# A nanobody against Immunity protein 8

The target is Immunity protein 8 from Eubacteriales: MEDIFYLSTKKINVKDINKIAEKVNVKSTFIPKTLDVLEIEYCDGITASWFNMSLCEFQEPEDEKFLNDNKIEAVFCISHHPRNLKIIMPHIKNVLKEYGGWIGNDNEKFQPWFNLENIESFEYQI

The starting nanobody, numbered sequentially like the target, is: QVQLVESGGGSVQAGGSLRLSCAASGTTSSIEIMGWFRQAPGKEREGVAALRIGKDRSYYADSVKGRFTVSLDNAKNTVYLQMNSLKPEDTALYYCAADNDDSLSFLLGGGIDYWGQGTQVTVSA

This is the structural model for those sequences.
């Protein structure tokens, strides 16, 4: 399993991400009662989870400054199997199209970033 | 092999506090995430809190946000769960868990490498 991040300047919840999943005709979705997460089966055996991260869960001062400086209002952690990312990408692109923002990596300051205009550079690395 | 030993469970009245500890021993250098699960009688085990080691990031179930805090003592390989403002619905067997994969999918409970035996928390009205 591997984590990538969706960052947006808009206030977004798991129900908003789920509406986009419905538009791309995923096989099934589930929002559990106990976790702020959207669990998705994109097709048979191909799953990912979009964790809505509370911004206060970023404890490092550099992370807090980064989020504030860039006016980030939502961060989702997308947990997935690396081999499945190409199948997940249509959903990601539609989220970027609807709400803007970036796909970031599990590194300091989520670098490197990819928006809808340069997301193909991220896909090439897959 | 990694062994996880929980402690600090007990009985408390609603509104009270408890602090759970989980000491990790063995080949602990490969652990990338640690956290807590709980299981009430007749219910499925659920993720409560997790801390990504080295990333300094923690995550919480909605029902415990603002009341519970997960923290790590790297020198002792020990993770803590500070539980404040306890409610009767927090009554459960609490499990420590650890995994070598550095992913939040940990909180979903599948494919976890290491589990403790559990410590009972009972909150009376």
């Amino acid at each position: 399993m591997e984590d990538i991040f969706y960052l947006s300047t808009k206030k977004i919840n798991v129900k908003d991400i789920n509406k986009i999943a419905e538009k791309v005709n995923v096989k099934s979705t589930f929002i559990p009662k106990t976790l702020d997460v959207l669990e998705i089966e994109y097709c048979d055996g191909i799953t990912a989870s979009w964790f809505n991260m509370s911004l206060c869960e970023f404890q490092e001062p550099e992370d807090e400054k980064f989020l504030n400086d860039n006016k980030i209002e939502a961060v989702f952690c997308i947990s997935h199997h690396p081999r499945n990312l190409k199948i997940i990408m249509p959903h990601i692109k539609n989220v970027l199209k609807e709400y803007g923002g970036w796909i970031g990596n599990d590194n300091e300051k989520f670098q490197p970033w990819f928006n809808l205009e340069n997301i193909e550079s991220f896909e090439y690395q897959i | 092999q990694v062994q996880l030993v929980e402690s600090g469970g007990g009985s408390v009245q609603a509104g009270g506090s408890l602090r759970l500890s989980c000491a990790a021993s063995g080949t602990t250098s490969s652990i990338e995430i640690m956290g807590w699960f709980r299981q009430a009688p007749g219910k499925e085990r659920e993720g409560v809190a997790a801390l990504r080691i080295g990333k300094d990031r923690s995550y919480y179930a909605d029902s415990v946000k603002g009341r519970f805090t997960v923290s790590l003592d790297n020198a002792k390989n020990t993770v803590y769960l500070q539980m404040n403002s306890l409610k009767p619905e927090d009554t459960a067997l609490y499990y420590c868990a650890a995994d070598n994969d550095d992913s939040l999918s940990f909180l979903l409970g599948g494919g976890i490498d290491y589990w403790g035996q559990g410590t009972q928390v009972t909150v009376s009205a």

Every structure and outcome here is a computed prediction, with no affinity measured.

## CDR3 around the target's Asp3 and Phe51

What happens with alanine in place of the nanobody's Leu104, which packs against Phe51 and Cys77 on the target's strands? The modelled interface deteriorates sharply. Alanine keeps a backbone hydrogen bond to target Asp3 and touches Phe51, but misses Cys77, and several contacts around CDR2 vanish. A methyl group is probably too small for this hydrophobic patch.

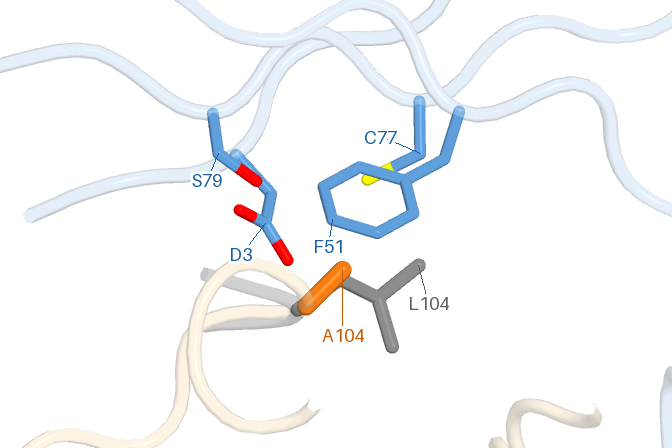
Alanine at 104 near Asp3, Phe51 and Cys77, with the old side chain gray, the new orange and target residues blue. The close-ups each come from a single predicted structure, whose polar contacts are dashed; the discussion ignores those that don't recur across predictions.

What about lysine in place of Arg52, which forms salt bridges with target Asp3 and Asp106, plus glutamine in place of Ser105, which touches target Met1? The pair is predicted to boost binding and becomes the baseline. Lysine keeps both bridges, while glutamine adds hydrogen bonds to target Ser49 and, through its backbone, Ser79. Either mutation could be responsible.

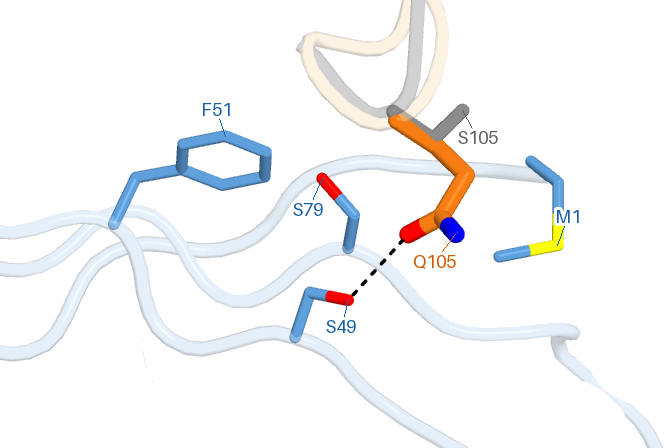
Glutamine at 105 with target Met1, Ser49 and Ser79.

Asp102 lies near the target's like-charged Asp106, and Leu104 now also touches target Met53. How do histidine in place of Asp102 and isoleucine in place of Leu104 fare? They are computed to be unfavorable. Histidine only grazes target Asp3, isoleucine misses Met53, and the nanobody's Lys55 loses its bridge to Asp106. These losses may outweigh any relief from repulsion.

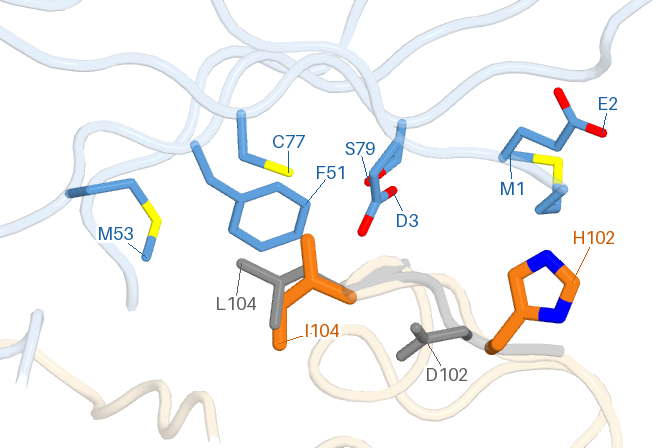
Histidine at 102 and isoleucine at 104 near target Asp3, Phe51 and Met53.

Ser103 touches target Met1 and hydrogen-bonds to target Asp3 and Ser79. What follows from tryptophan in place of Ser103, with leucine in place of the acidic Asp102? The variant is predicted to diminish binding greatly, and no reliable pose emerges. Tryptophan may crowd a site suited to a small hydroxyl, though leucine could contribute.

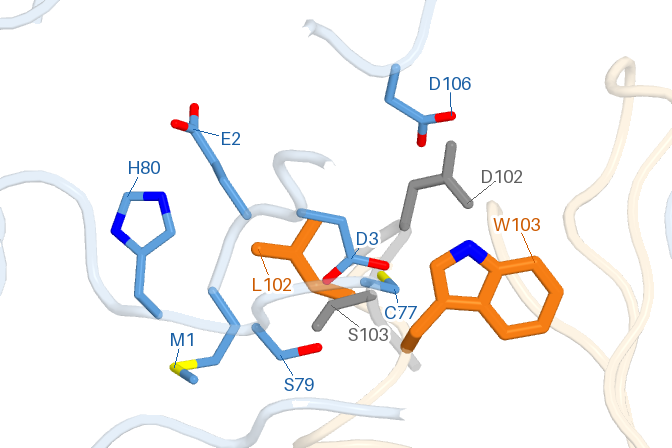
Tryptophan at 103 and leucine at 102, overlaid on the baseline's pose near target Asp3, Ser79 and Asp106.

Gln105 reaches target Met1, Ser49 and Ser79. What does glycine in place of Gln105 do? The modelled interface improves, making this the baseline. Only the backbone bond to Ser79 remains, so the contacts do not explain the gain. Perhaps glycine lets the loop settle with less strain.

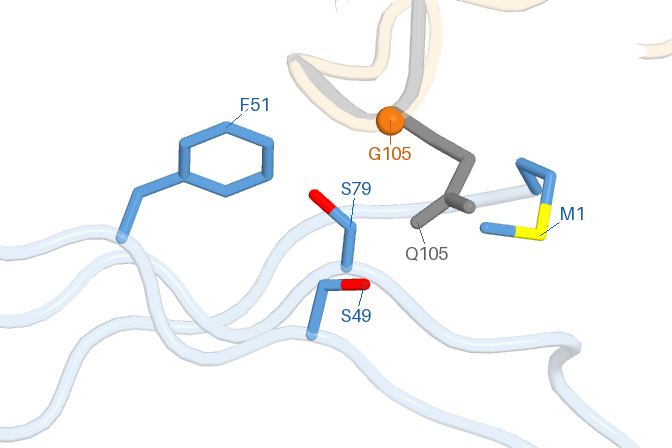
Glycine at 105 with target Met1, Ser49 and Ser79.

## Arg57 and the middle of CDR3

In CDR2, Arg57 forms salt bridges with target Asp63 and Asp106, bonds to the backbone of target Asn107 and packs against Phe110. What about asparagine in place of Arg57? It is computed to be strongly unfavorable. Just a hydrogen bond to Asp106 is left. Short and polar, asparagine seems to offer neither charge for the acids nor a nonpolar surface for the aromatic ring.

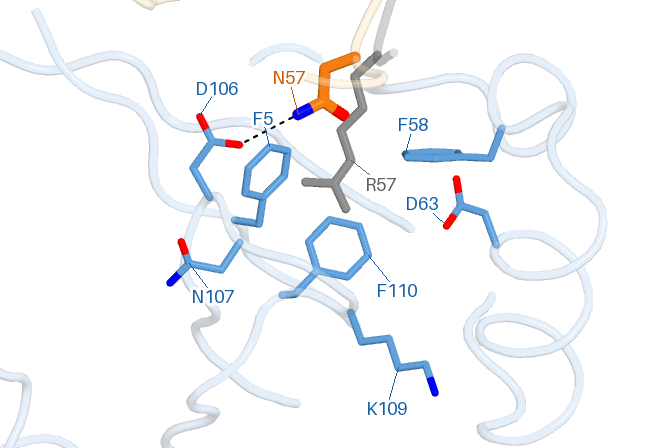
Asparagine at 57 with target Asp63, Asp106 and Phe110.

How does CDR3 respond to glutamine in place of Asp102, beside target Asp106, and threonine in place of Leu104, on the hydrophobic patch? The modelled interface deteriorates severely, leaving the pose uncertain. Threonine is probably too short and polar for the patch, although glutamine's part is unknown.

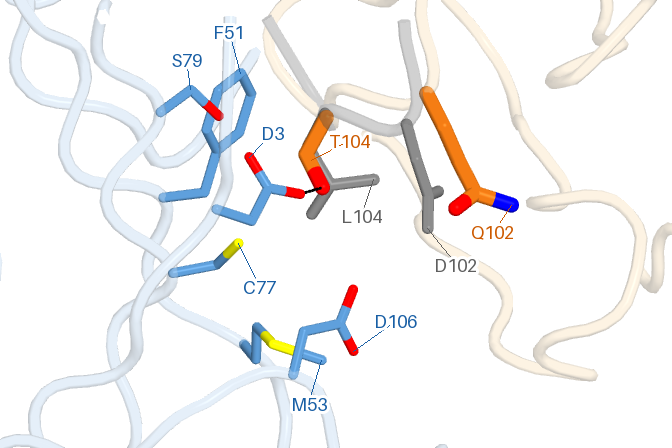
Threonine at 104 and glutamine at 102 near target Phe51, Cys77 and Asp106.

And isoleucine in place of Leu104 alone, against target Phe51, Met53 and Cys77? This mutation is predicted to diminish binding. Met53 again drops out of reach, and a new bridge from the nanobody's Lys65 to target Glu57 does not compensate. Isoleucine branches closer to the backbone than leucine, so shape appears to matter alongside hydrophobicity.

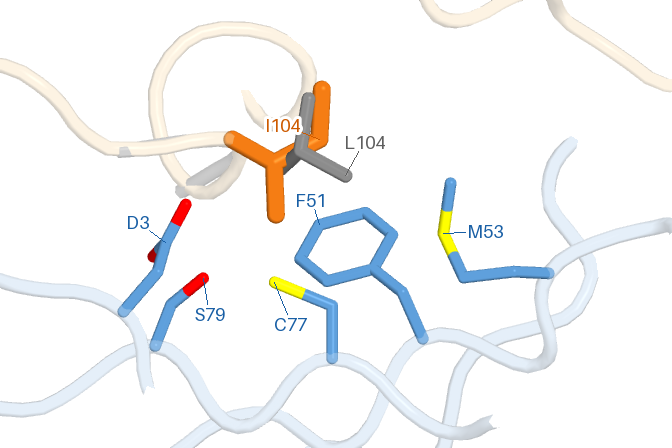
Isoleucine at 104 with target Phe51, Met53 and Cys77.

Lys55 and Arg57 both pair with target Asp106. What comes of arginine in place of Lys55 and phenylalanine in place of Arg57? Predicted binding is about unchanged, and the baseline stays. Arg55 takes over the links to target Asp63, Asp106 and Asn107, while Phe57 packs against target Met53 and Phe58. The charge can apparently come from another position.

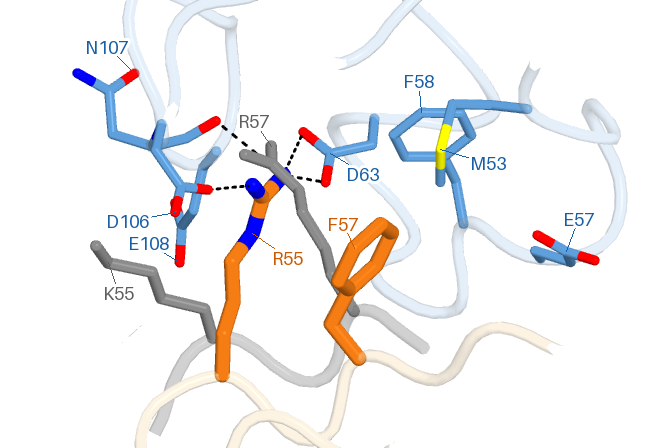
Phenylalanine at 57 and arginine at 55 near target Met53, Phe58, Asp63 and Asp106.

Leu108 rests on target Glu39 and Phe51, and Ser103 bonds to target Asp3 and Ser79. How do arginine in place of Leu108 and aspartate in place of Ser103 perform? Together they are computed to be highly unfavorable, with no dependable pose. Aspartate might repel Asp3, and arginine might spoil the packing on Phe51; the two effects cannot be separated.

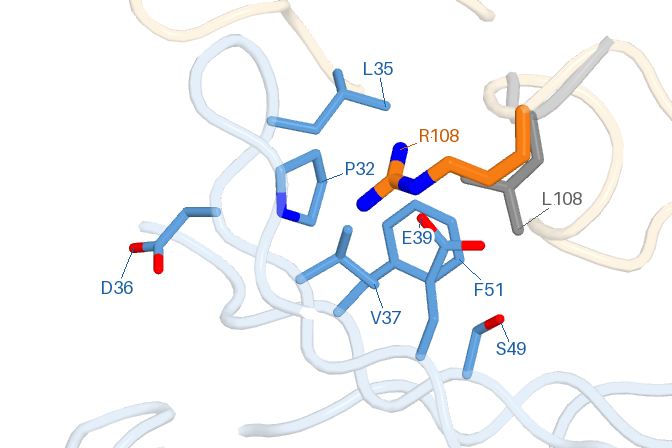
Arginine at 108, overlaid on the baseline's pose near target Glu39 and Phe51.

What about asparagine in place of Lys55 and isoleucine in place of Arg57, the two partners of target Asp106? The modelled interface holds roughly level, so neither is kept. Asn55 hydrogen-bonds to Asp106, Ile57 packs against target Phe5, and the nanobody's Tyr59 gains a bond to the backbone of target Asn52. These salt bridges thus look dispensable, perhaps when position 57 supplies hydrophobic packing.

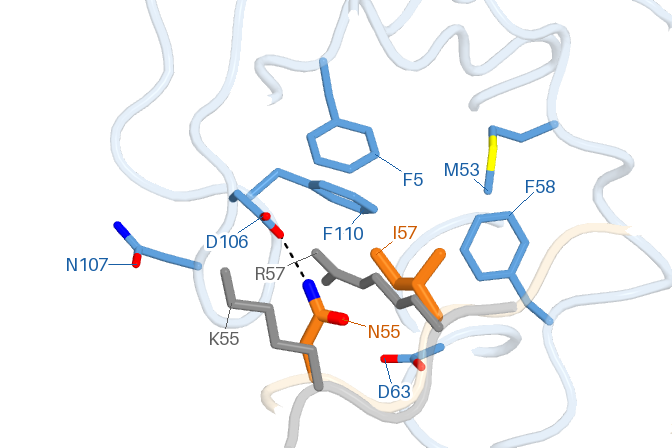
Isoleucine at 57 and asparagine at 55 near target Phe5, Asp106 and Phe110.

Gly105 makes only its backbone bond to target Ser79. What does alanine in place of Gly105 change? It is computed to be about neutral, and glycine stays. Alanine keeps that bond and touches target Met1, while the nanobody's Asp101 loses its bond to Met1. There seems to be room for a methyl group, without net benefit.

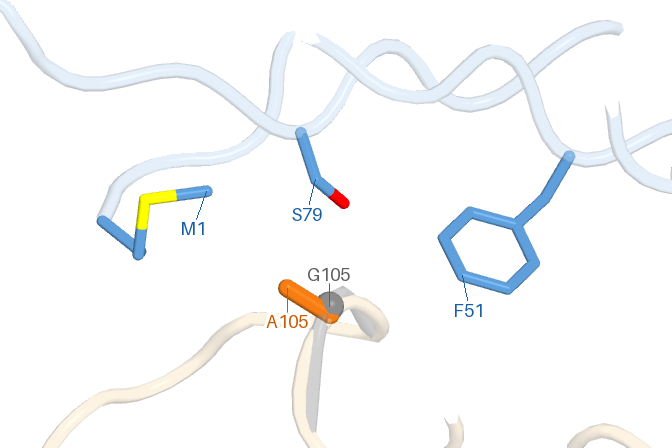
Alanine at 105 with target Met1 and Ser79.

## CDR2 along the target's Met53 and Glu57, and CDR3

Ser58 hydrogen-bonds to target Gln59. What happens with valine in place of Ser58? Predicted binding hardly moves, and serine is retained. Valine packs against target Glu57 and Gln59, apparently an even trade for the hydrogen bond.

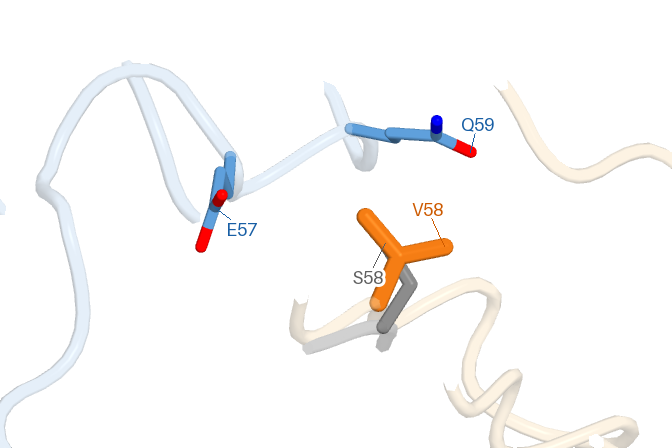
Valine at 58 with target Glu57 and Gln59.

Ser103 and Leu104 both bond to target Asp3. What about histidine in place of Ser103 and tyrosine in place of Leu104? The modelled interface deteriorates drastically, and the nanobody cannot be placed with confidence. Either ring may be too bulky for this stretch of CDR3.

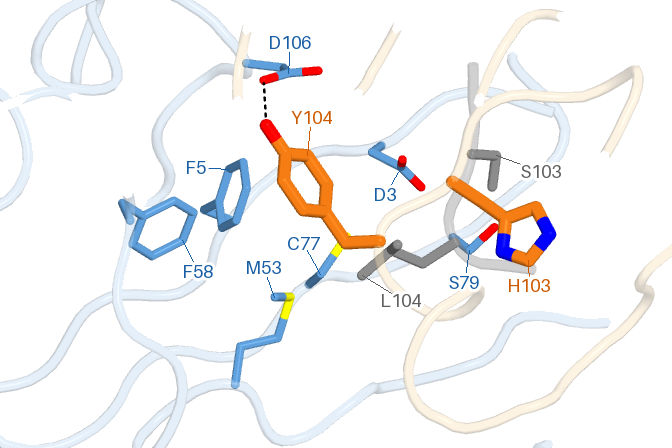
Tyrosine at 104 and histidine at 103 near target Asp3, Met53 and Ser79.

Tyr59 bonds to the backbone of target Asp36 and, like Leu104, packs against target Phe51 and Met53. How do threonine in place of Tyr59 and glutamine in place of Leu104 fare? They are predicted to diminish binding steeply, with no trustworthy pose. Together they probably strip too much nonpolar cover from the patch.

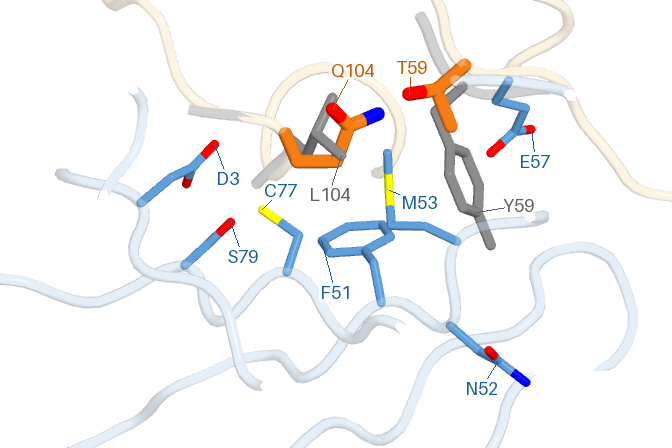
Glutamine at 104 and threonine at 59 near target Phe51, Met53 and Cys77.

What follows from lysine in place of Arg57, which bridges target Asp63 and Asp106, and isoleucine in place of Tyr59, which covers target Phe51 and Met53? The combination is computed to be unfavorable. Lysine packs against target Phe5 and Phe110 and keeps Asp106, but loses Asp63. Isoleucine touches only Phe51, which Leu104 now misses. Thinner packing may contribute, though neither mutation is isolated.

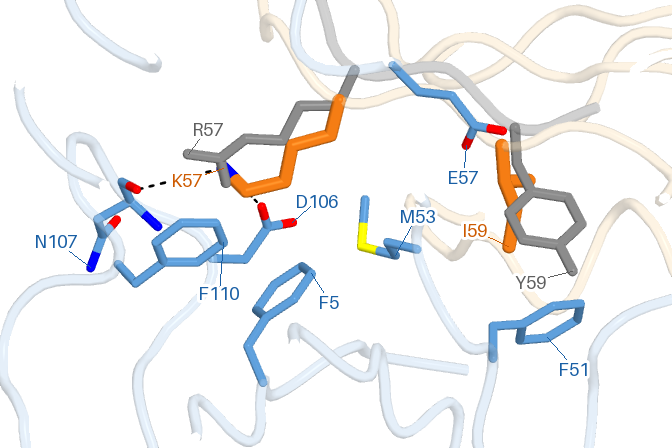
Lysine at 57 and isoleucine at 59 near target Phe51, Met53 and Asp106.

Asp56 sits against the target's like-charged Glu60, and Tyr59 lies on target Phe51 and Met53. What about glycine in place of Asp56 and histidine in place of Tyr59? The modelled interface improves, and both are carried forward. Gly56 forms a backbone-to-backbone bond with target Gln59. His59 keeps the packing and hydrogen-bonds to target Glu57, as do the backbones of the nanobody's Ser58 and Tyr60. Reduced repulsion and new bonds plausibly both help.

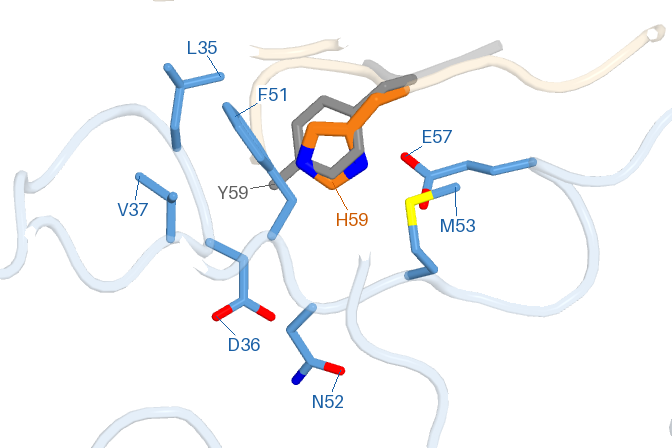
Histidine at 59 with target Phe51, Met53 and Glu57.

## The whole interface

That last variant is the best overall, with Lys52, Gly56, His59 and Gly105. Its modelled interface is confident, and it is predicted to bind far better than the starting nanobody.

Its sequence is: QVQLVESGGGSVQAGGSLRLSCAASGTTSSIEIMGWFRQAPGKEREGVAALKIGKGRSHYADSVKGRFTVSLDNAKNTVYLQMNSLKPEDTALYYCAADNDDSLGFLLGGGIDYWGQGTQVTVSA

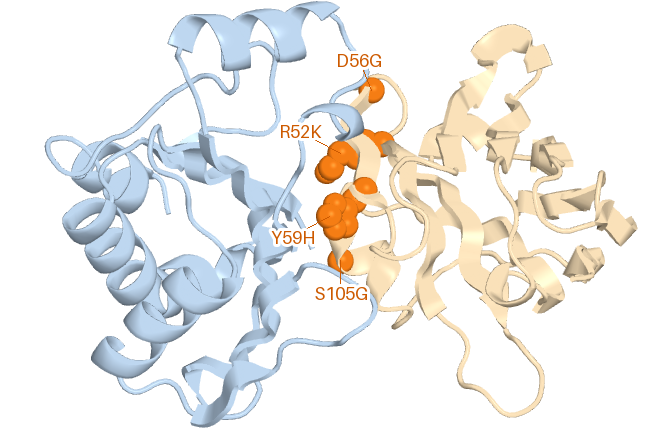
The final complex, with the target pale blue, the nanobody pale orange and side chains that differ from the start as orange spheres.

The predictions favor leucine at nanobody position 104, against target Phe51, Met53 and Cys77, supported by Leu108 and a ring at 59. Beside it they favor a small hydrogen-bonding serine at 103 and glycine or alanine at 105. Lys52, Lys55 and Arg57 complement the target's acidic residues, although hydrophobic residues at 57 are tolerated alongside changes at 55. Glycine at 56 and histidine at 59 are favored as a pair.

They argue against shortening or reshaping Leu104, against asparagine at 57 on its own and, less certainly because those mutations came in pairs, against bulk or negative charge at 103.